The site on this DUF2849 domain-containing protein from Rhodobacterales posed a problem of mixed chemistry. One helix set aspartate, lysine and histidine beside small alanines and greasy methionine and leucine, so a binder had to satisfy polar groups while covering apolar surface.

Target: MARKFEPVVISANDLFDGRVIYLTGADEWVPHLNQAELITEEDHAKHRMAHALALSDRAVGVFLAPARPGPDGPVPGHPREAFRANGPSNYFHGKQAEA

Starting nanobody: EVKLVESGGGLVQPGGSLRLSCAASGFTVSERIMAWYRQTPGKQRDLVADILDSGSTNYGDSVKGRFTISRDNTKNTVYLQMNSLKPEDTAVYYCTAIDLFKAGPERQGYSWGQGTQVTVSS

Computed backbone of the complex, before any changes:
């Protein structure tokens, strides 16, 4: 059965220094995209987003960012970072102008 | 206004059971992701369990097989059935509701209850 869900990572900005950060599968916020958890299933993304929001006292603007698998971990869903994170109509638009 | 009221906490012996309730008002529990978190003094809140609007559930590793999250839409209430309780389960348990439509940079519809104390005493 075909799935319409595009792969994502969870991203945010650090509350204190403003850096782009990503959520790992071990529930750590890190500045390195290649260490992020790549999420390929819609329900898993919902579980993970809910948990990331519970951690939001450090992370600002938590959202699902398009990503693809790479040999050393996730890579951007670029060339248009601008893969708008357009999952089903209920999903988030957590960012500014595109890439 | 969104409101969450937890109940059912208390003192219980190791190996015992408790059932926590989270009564919701201001929204329908089936329309949100509902979750239980717990916190001991001086530590971060830990995910205990969540349940999606689809009914899909997820559990923290330390409670898998012992705890069950469920909801009753007719009572607009979420439950946490806790079996085989251990002293390590001692914590304040919080119910929360998450609205993923508001999860973006605009800050979100996070709602937390007041918490209910669970104490597992050896």
């Amino acid at each position: 059965m075909a799935r319409k869900f595009e792969p994502v990572v969870i991203s945010a900005n650090d509350l204190f220094d403003g850096r782009v950060i990503y959520l790992t599968g071990a529930d750590e916020w890190v500045p390195h995209l290649n260490q992020a958890e790549l999420i390929t299933e819609e329900d898993h993304a919902k579980h993970r987003m809910a948990h990331a929001l519970a951690l939001s006292d450090r992370a600002v603007g938590v959202f699902l960012a398009p990503a693809r698998p790479g040999p050393d971990g996730p890579v951007p869903g670029h060339p248009r970072e601008a893969f708008r994170a357009n999952g089903p109509s209920n999903y988030f638009h957590g960012k500014q102008a595109e890439a | 206004e969104v409101k969450l009221v937890e109940s059912g906490g208390g003192l219980v012996q190791p190996g015992g059971s408790l059932r926590l309730s989270c009564a919701a008002s201001g929204f329908t529990v089936s329309e949100r992701i509902m979750a239980w978190y717990r916190q001991t003094p001086g530590k971060q809140r830990d995910l205990v369990a969540d349940i999606l609007d689809s009914g899909s559930t997820n559990y923290g590793d330390s409670v898998k097989g012992r705890f069950t999250i469920s909801r009753d839409n007719t009572k607009n209430t979420v439950y946490l059935q806790m079996n085989s309780l251990k002293p390590e389960d001692t914590a304040v348990y919080y119910c929360t509701a998450i609205d993923l439509f508001k999860a973006g940079p605009e800050r979100q519809g996070y709602s937390w209850g007041q918490g209910t104390q669970v104490t597992v005493s050896s």

Every structure and binding outcome here came from computational prediction rather than measurement. Numbering is sequential along each chain, not by an antibody scheme.

Initially, the binder's CDR2 faced target D43, K46 and H47, its CDR1 and CDR3 lay along K46, A50 and L53, and its framework reached H51 and A54.

## Round 1: T57I and F101E

Together, T57I and F101E were predicted to be beneficial and gave the new working design. CDR2 residue 57 only grazed target H47 before and after, and CDR3 residue 101 had no stable partner either way. Binder I33 lost its packing against target K46, and binder D53 its salt bridge there, so the contacts did not explain the gain.

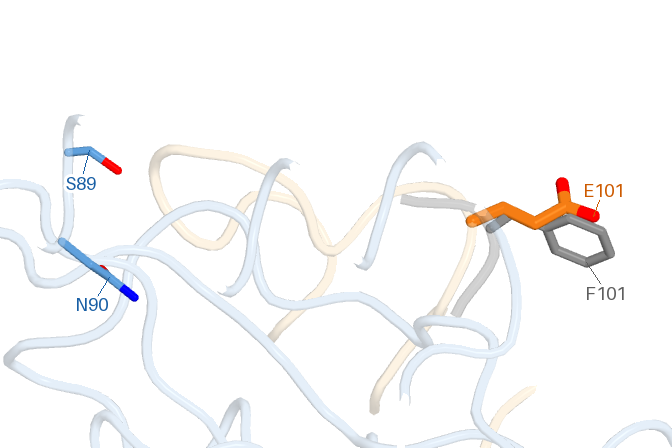
F101E with target S89 and N90, showing the old side chain in gray, the new in orange and target residues in blue. These views use one predicted model apiece and draw its polar contacts as dashes; the text follows the consensus of the predictions, so the two can differ.

## Round 2: L52D and R107N

The L52D and R107N variant ranked far lower. In CDR2, L52 had rested against target D43, K46 and H47, while R107 in CDR3 had touched target S56. No reliable pose remained. A carboxylate near target D43 could be repulsive, though either mutation might have been responsible.

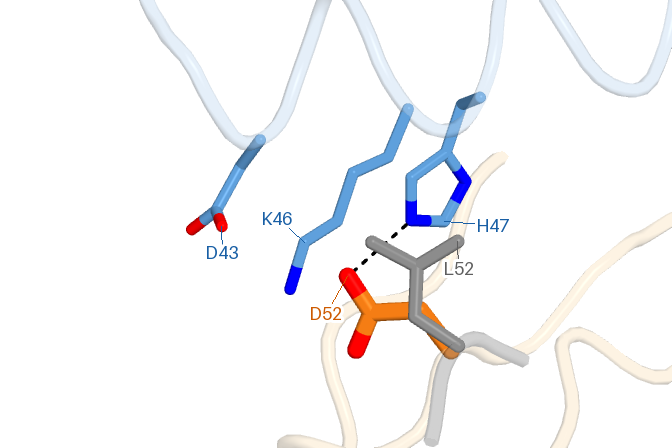
L52D with target D43, K46 and H47.

## Round 3: L52N and S56T

Pairing L52N with S56T was predicted to weaken binding greatly, and the binder could not be placed with confidence. Its S56 had touched target D43 and hydrogen-bonded to H47. Threonine kept the hydroxyl but added a branch, while asparagine made position 52 polar.

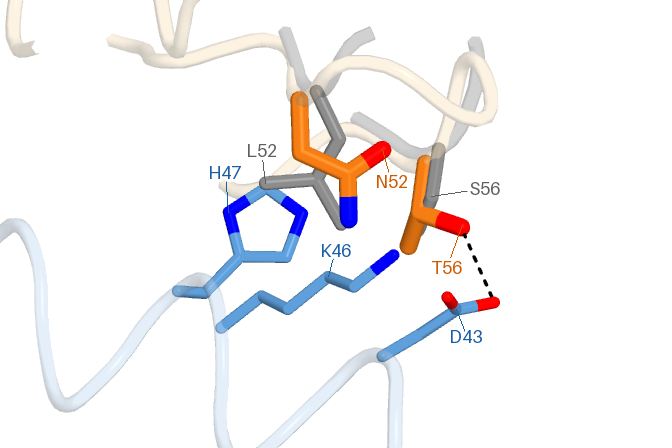
L52N and S56T with target D43, K46 and H47.

## Round 4: L52G and S54G

With L52G and S54G, the design ranked much lower and lacked a credible pose. Binder S54 had merely brushed target D43. Removing the leucine's packing surface and loosening CDR2 with two glycines were both plausible causes.

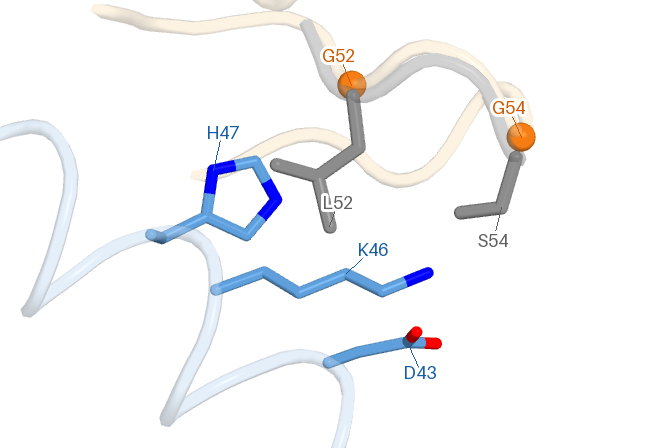
L52G and S54G beside target D43, K46 and H47.

## Round 5: L100V

L100V, in CDR3, was predicted to be deleterious. Leucine had lain against target K46 and M49, whereas valine held no lasting contact, and binder Y110 also left target A54. The shorter side chain probably could not reach the helix.

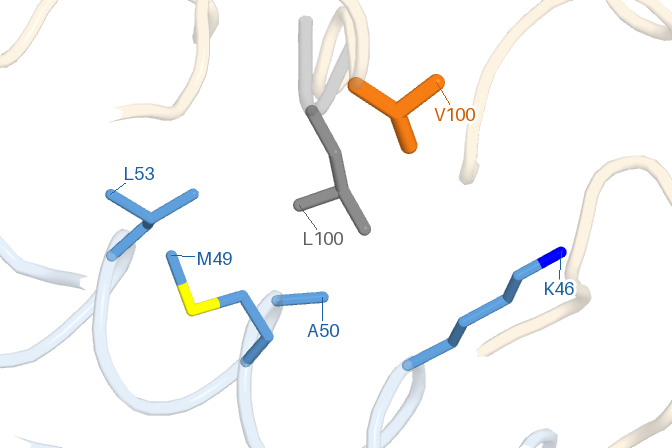
L100V with target K46, M49, A50 and L53.

## Round 6: I57Y

The single mutation I57Y ranked lower, so isoleucine stayed. Either residue only skimmed target H47. Binder Y110 lost its contact with target A54, but nothing local accounted for the result.

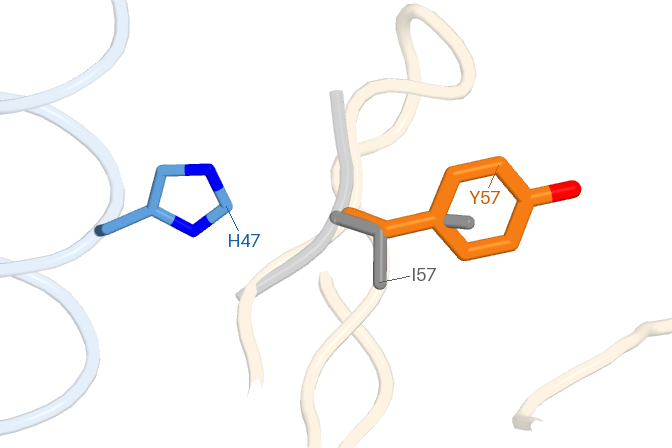
I57Y beside target H47.

## Round 7: L52M and D53N

L52M with D53N was predicted to be strongly deleterious, leaving no dependable pose. Binder D53 had been only marginally in touch with target K46. Although both mutations looked conservative, a more flexible hydrophobe or the lost negative charge may have unsettled CDR2.

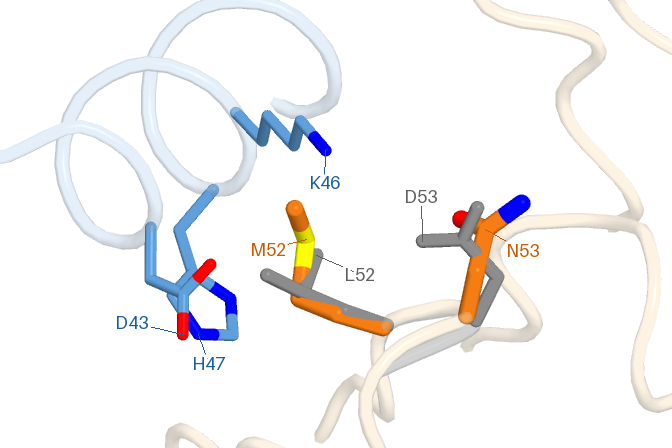
L52M and D53N, laid onto the earlier design's pose, with target D43, K46 and H47.

## Round 8: L52N

On its own, L52N ranked far lower, again without a trustworthy pose, so the drop in round 3 did not require S56T. Asparagine resembles leucine in shape, suggesting that packing against target D43, K46 and H47 called for an apolar side chain. Even polar residues offer methylene groups and ring faces to lean on.

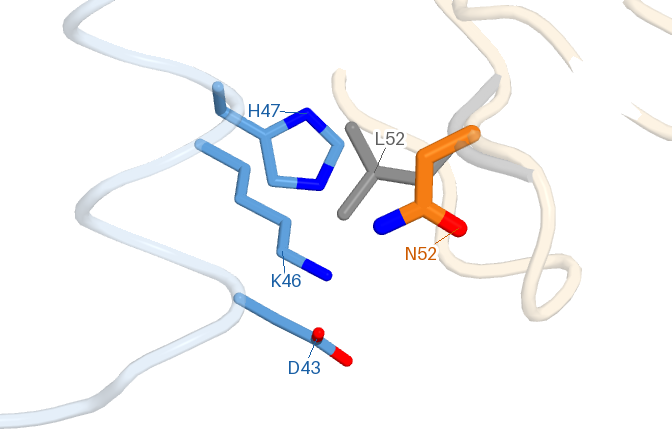
L52N, laid onto the earlier design's pose, with target D43, K46 and H47.

## Round 9: A103L

A103L was predicted to strengthen binding and entered the working design. This CDR3 alanine had touched target L53; leucine instead reached M49 and the strand residue F63, plausibly a good hydrophobic match. The binder shifted, its I33 moving from target A50 to K46. Framework Y37 gave up target H51 for a hydrogen bond to the A50 backbone and packing against L53.

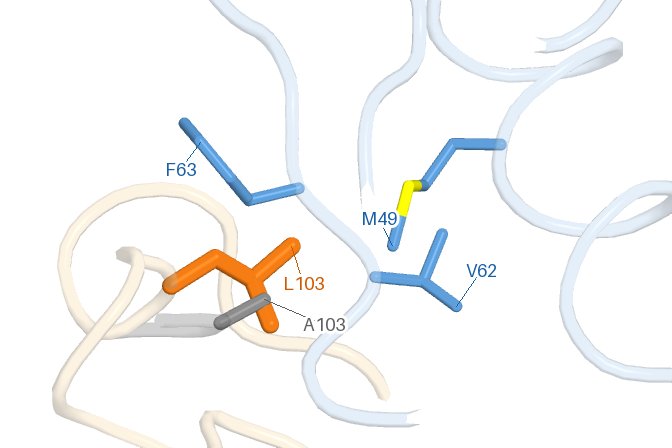
A103L with target M49, V62 and F63, the old binder laid onto the new pose.

## Round 10: I33E and S56H

Combining I33E and S56H gave a much lower ranking and no convincing pose. In CDR1, I33 had packed against target K46, and binder S56 had hydrogen-bonded to target H47. A nearby lysine did not guarantee glutamate a salt bridge, and histidine may have crowded CDR2, but the effects were not separated.

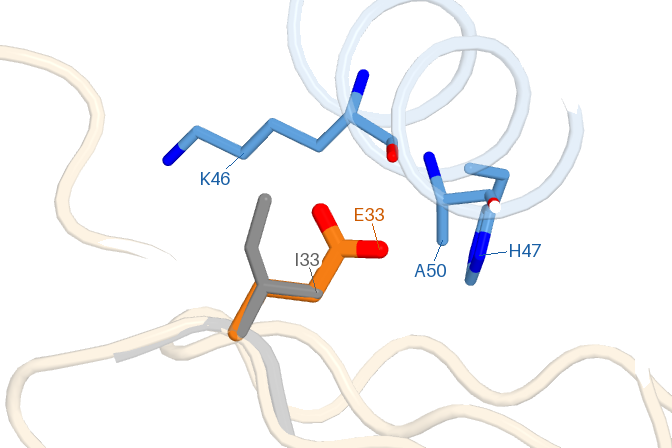
I33E, laid onto the earlier design's pose, with target K46, H47 and A50.

## Round 11: L100F and L103A

The variant carrying L100F and L103A ranked higher and became the working design. Binder L100 had contacted target K46 and L64, and phenylalanine kept only K46; the restored A103 kept target F63 but not M49. The gains lay elsewhere: binder Q44 and Y110 hydrogen-bonded to the backbones of target L55 and G61, respectively, and binder I98 met target M49. Only L100F distinguished this design from that of round 1, which supported phenylalanine, perhaps because it seated CDR3 better.

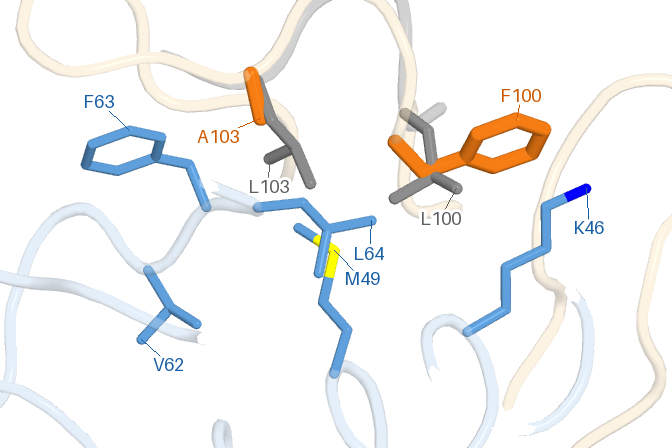
L100F and L103A with target K46, M49, V62, F63 and L64.

## Round 12: I33L and Y110R

I33L plus Y110R was predicted to weaken binding sharply. In CDR3, Y110 had packed against target L53 and V62 and hydrogen-bonded to the G61 and V62 backbone. Arginine engaged only target L53, by packing and a backbone hydrogen bond. The pose moved, binder residue 33 slid from target K46 to A50, and binder Y37 returned to target H51. Either mutation could have driven this rearrangement.

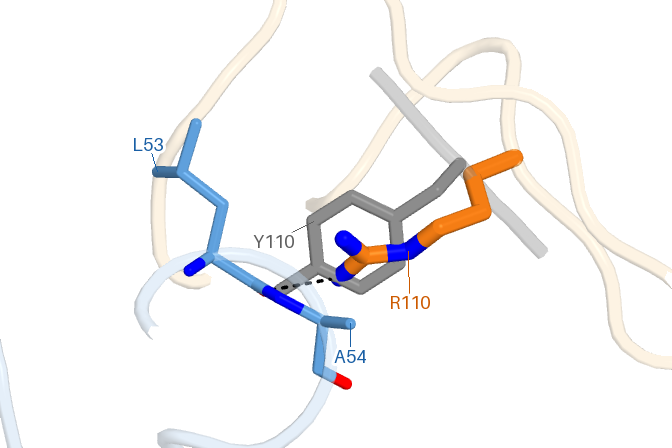
Y110R with target L53 and A54, the old binder laid onto the new pose.

## Round 13: F100G and Y110E

Introducing F100G and Y110E was predicted to be highly deleterious. Glycine lost the contact with target K46, and glutamate scarcely reached target L53. In the altered pose, binder Q44, I98 and A103 lost contacts too, consistent with CDR3 depending on one or both aromatic rings.

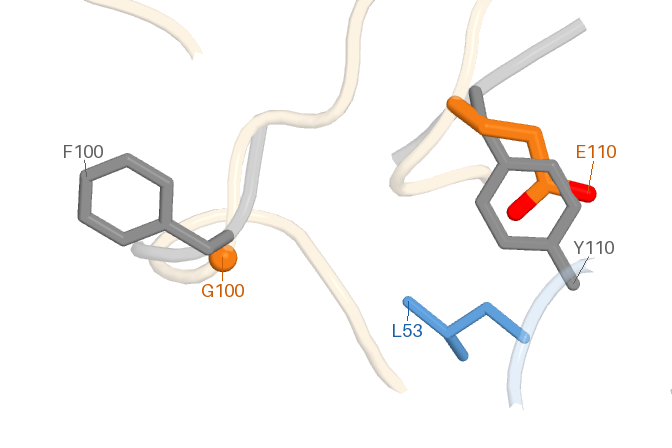
Y110E and F100G with target L53, the old binder laid onto the new pose.

## Round 14: F100G

F100G alone ranked far below the working design. Glycine made no persistent contact, and the binder moved: its I33 left target K46 and its Q44 left target L55. New hydrogen bonds from binder Y37 to target H51 and binder R45 to the target A54 backbone did not compensate. Alongside the valine result, this suggested that bulk at position 100 supported the wider interface.

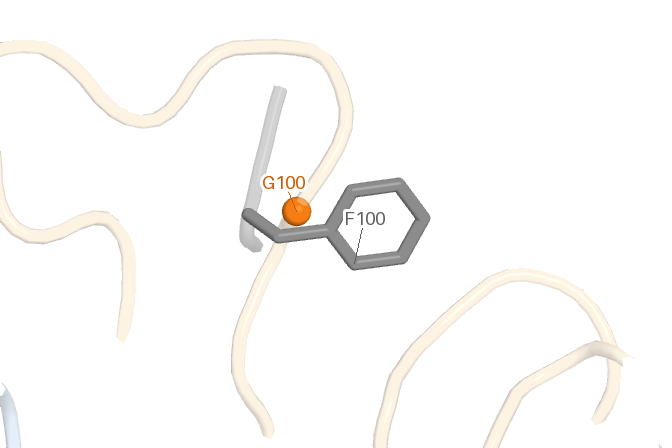
F100G, the old binder laid onto the new pose, with no target residue near enough to draw.

## Round 15: P105L and Y110Q

For P105L with Y110Q, the prediction was much weaker binding. In CDR3, P105 had rested on target F63 and R84, whereas leucine found no steady partner. Glutamine retained target L53 but not the backbone hydrogen bonds. Either loss might have outweighed the new contacts made by binder F100 and R107.

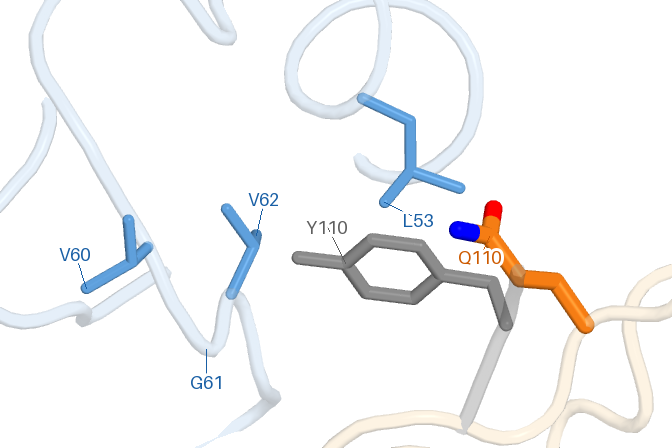
Y110Q with target L53, V60, G61 and V62.

## Round 16: S54Y and G104P

S54Y and G104P together ranked far lower, with the pose left uncertain. Binder S54 had by now hydrogen-bonded to target D43, while binder G104 lightly touched target G61 and F63. Tyrosine may have been too large, or proline may have forbidden a backbone conformation that CDR3 needed.

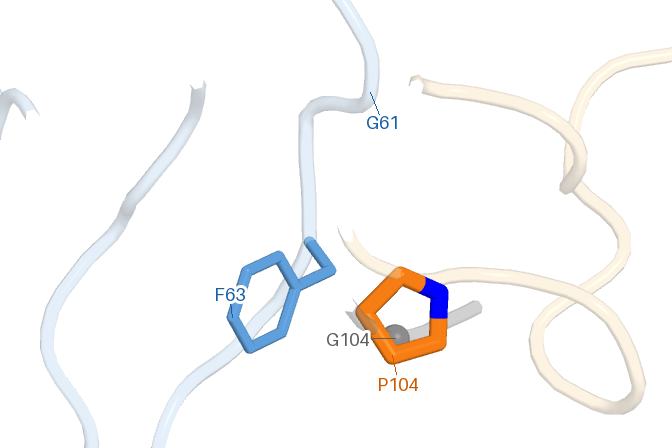
G104P, laid onto the earlier design's pose, with target G61 and F63.

## Round 17: S56Y and P105E

The S56Y and P105E pair was predicted to be severely deleterious. Tyrosine traded the hydrogen bond to target H47 for packing against D43, and binder S54 lost its bond to that aspartate. Glutamate abandoned target F63 and R84. Despite added packing by binder Y37 and F100, both CDR2 and CDR3 had lost partners, so neither mutation could be singled out.

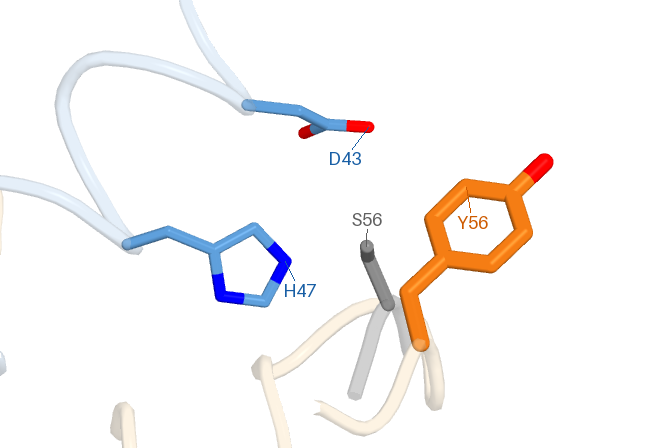
S56Y with target D43 and H47.

## What the predictions favored

The best design was that of round 11, which carried T57I, L100F and F101E, ranked far above the start and had a confidently predicted interface.

Final nanobody: EVKLVESGGGLVQPGGSLRLSCAASGFTVSERIMAWYRQTPGKQRDLVADILDSGSINYGDSVKGRFTISRDNTKNTVYLQMNSLKPEDTAVYYCTAIDFEKAGPERQGYSWGQGTQVTVSS

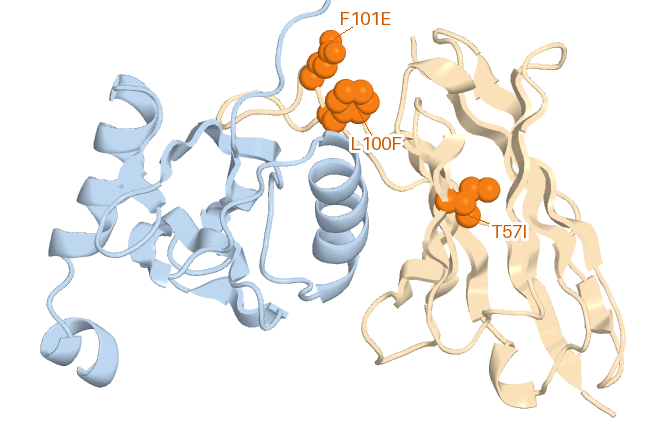
The final complex, with the target in pale blue, the binder in pale orange and side chains differing from the start as orange spheres.

At target D43, K46 and H47, the predictions favored a binder leucine at 52 surrounded by short polar side chains: D50 and S56 bonding to the histidine, D53 pairing with the lysine, and S54 bonding to the aspartate. They also favored a large hydrophobe at binder position 100, with phenylalanine the best tried, joining I33 against target K46.

Further along, binder Y37, L47, I98 and W112 covered the helix from target M49 to A54, while framework Q44 and R45 held target L55 and D57. Binder A103 and P105 met target F63, and Y110 combined aromatic packing with hydrogen bonds to the target G61 and V62 backbone. Position 103 accommodated alanine or leucine, depending on context.

The predictions argued most directly against asparagine at binder position 52, small residues at 100 and tyrosine at 57. They also favored keeping binder I33, small hydroxyl residues at 54 and 56, the G104 and P105 pair, and Y110, although that evidence came only from paired mutations.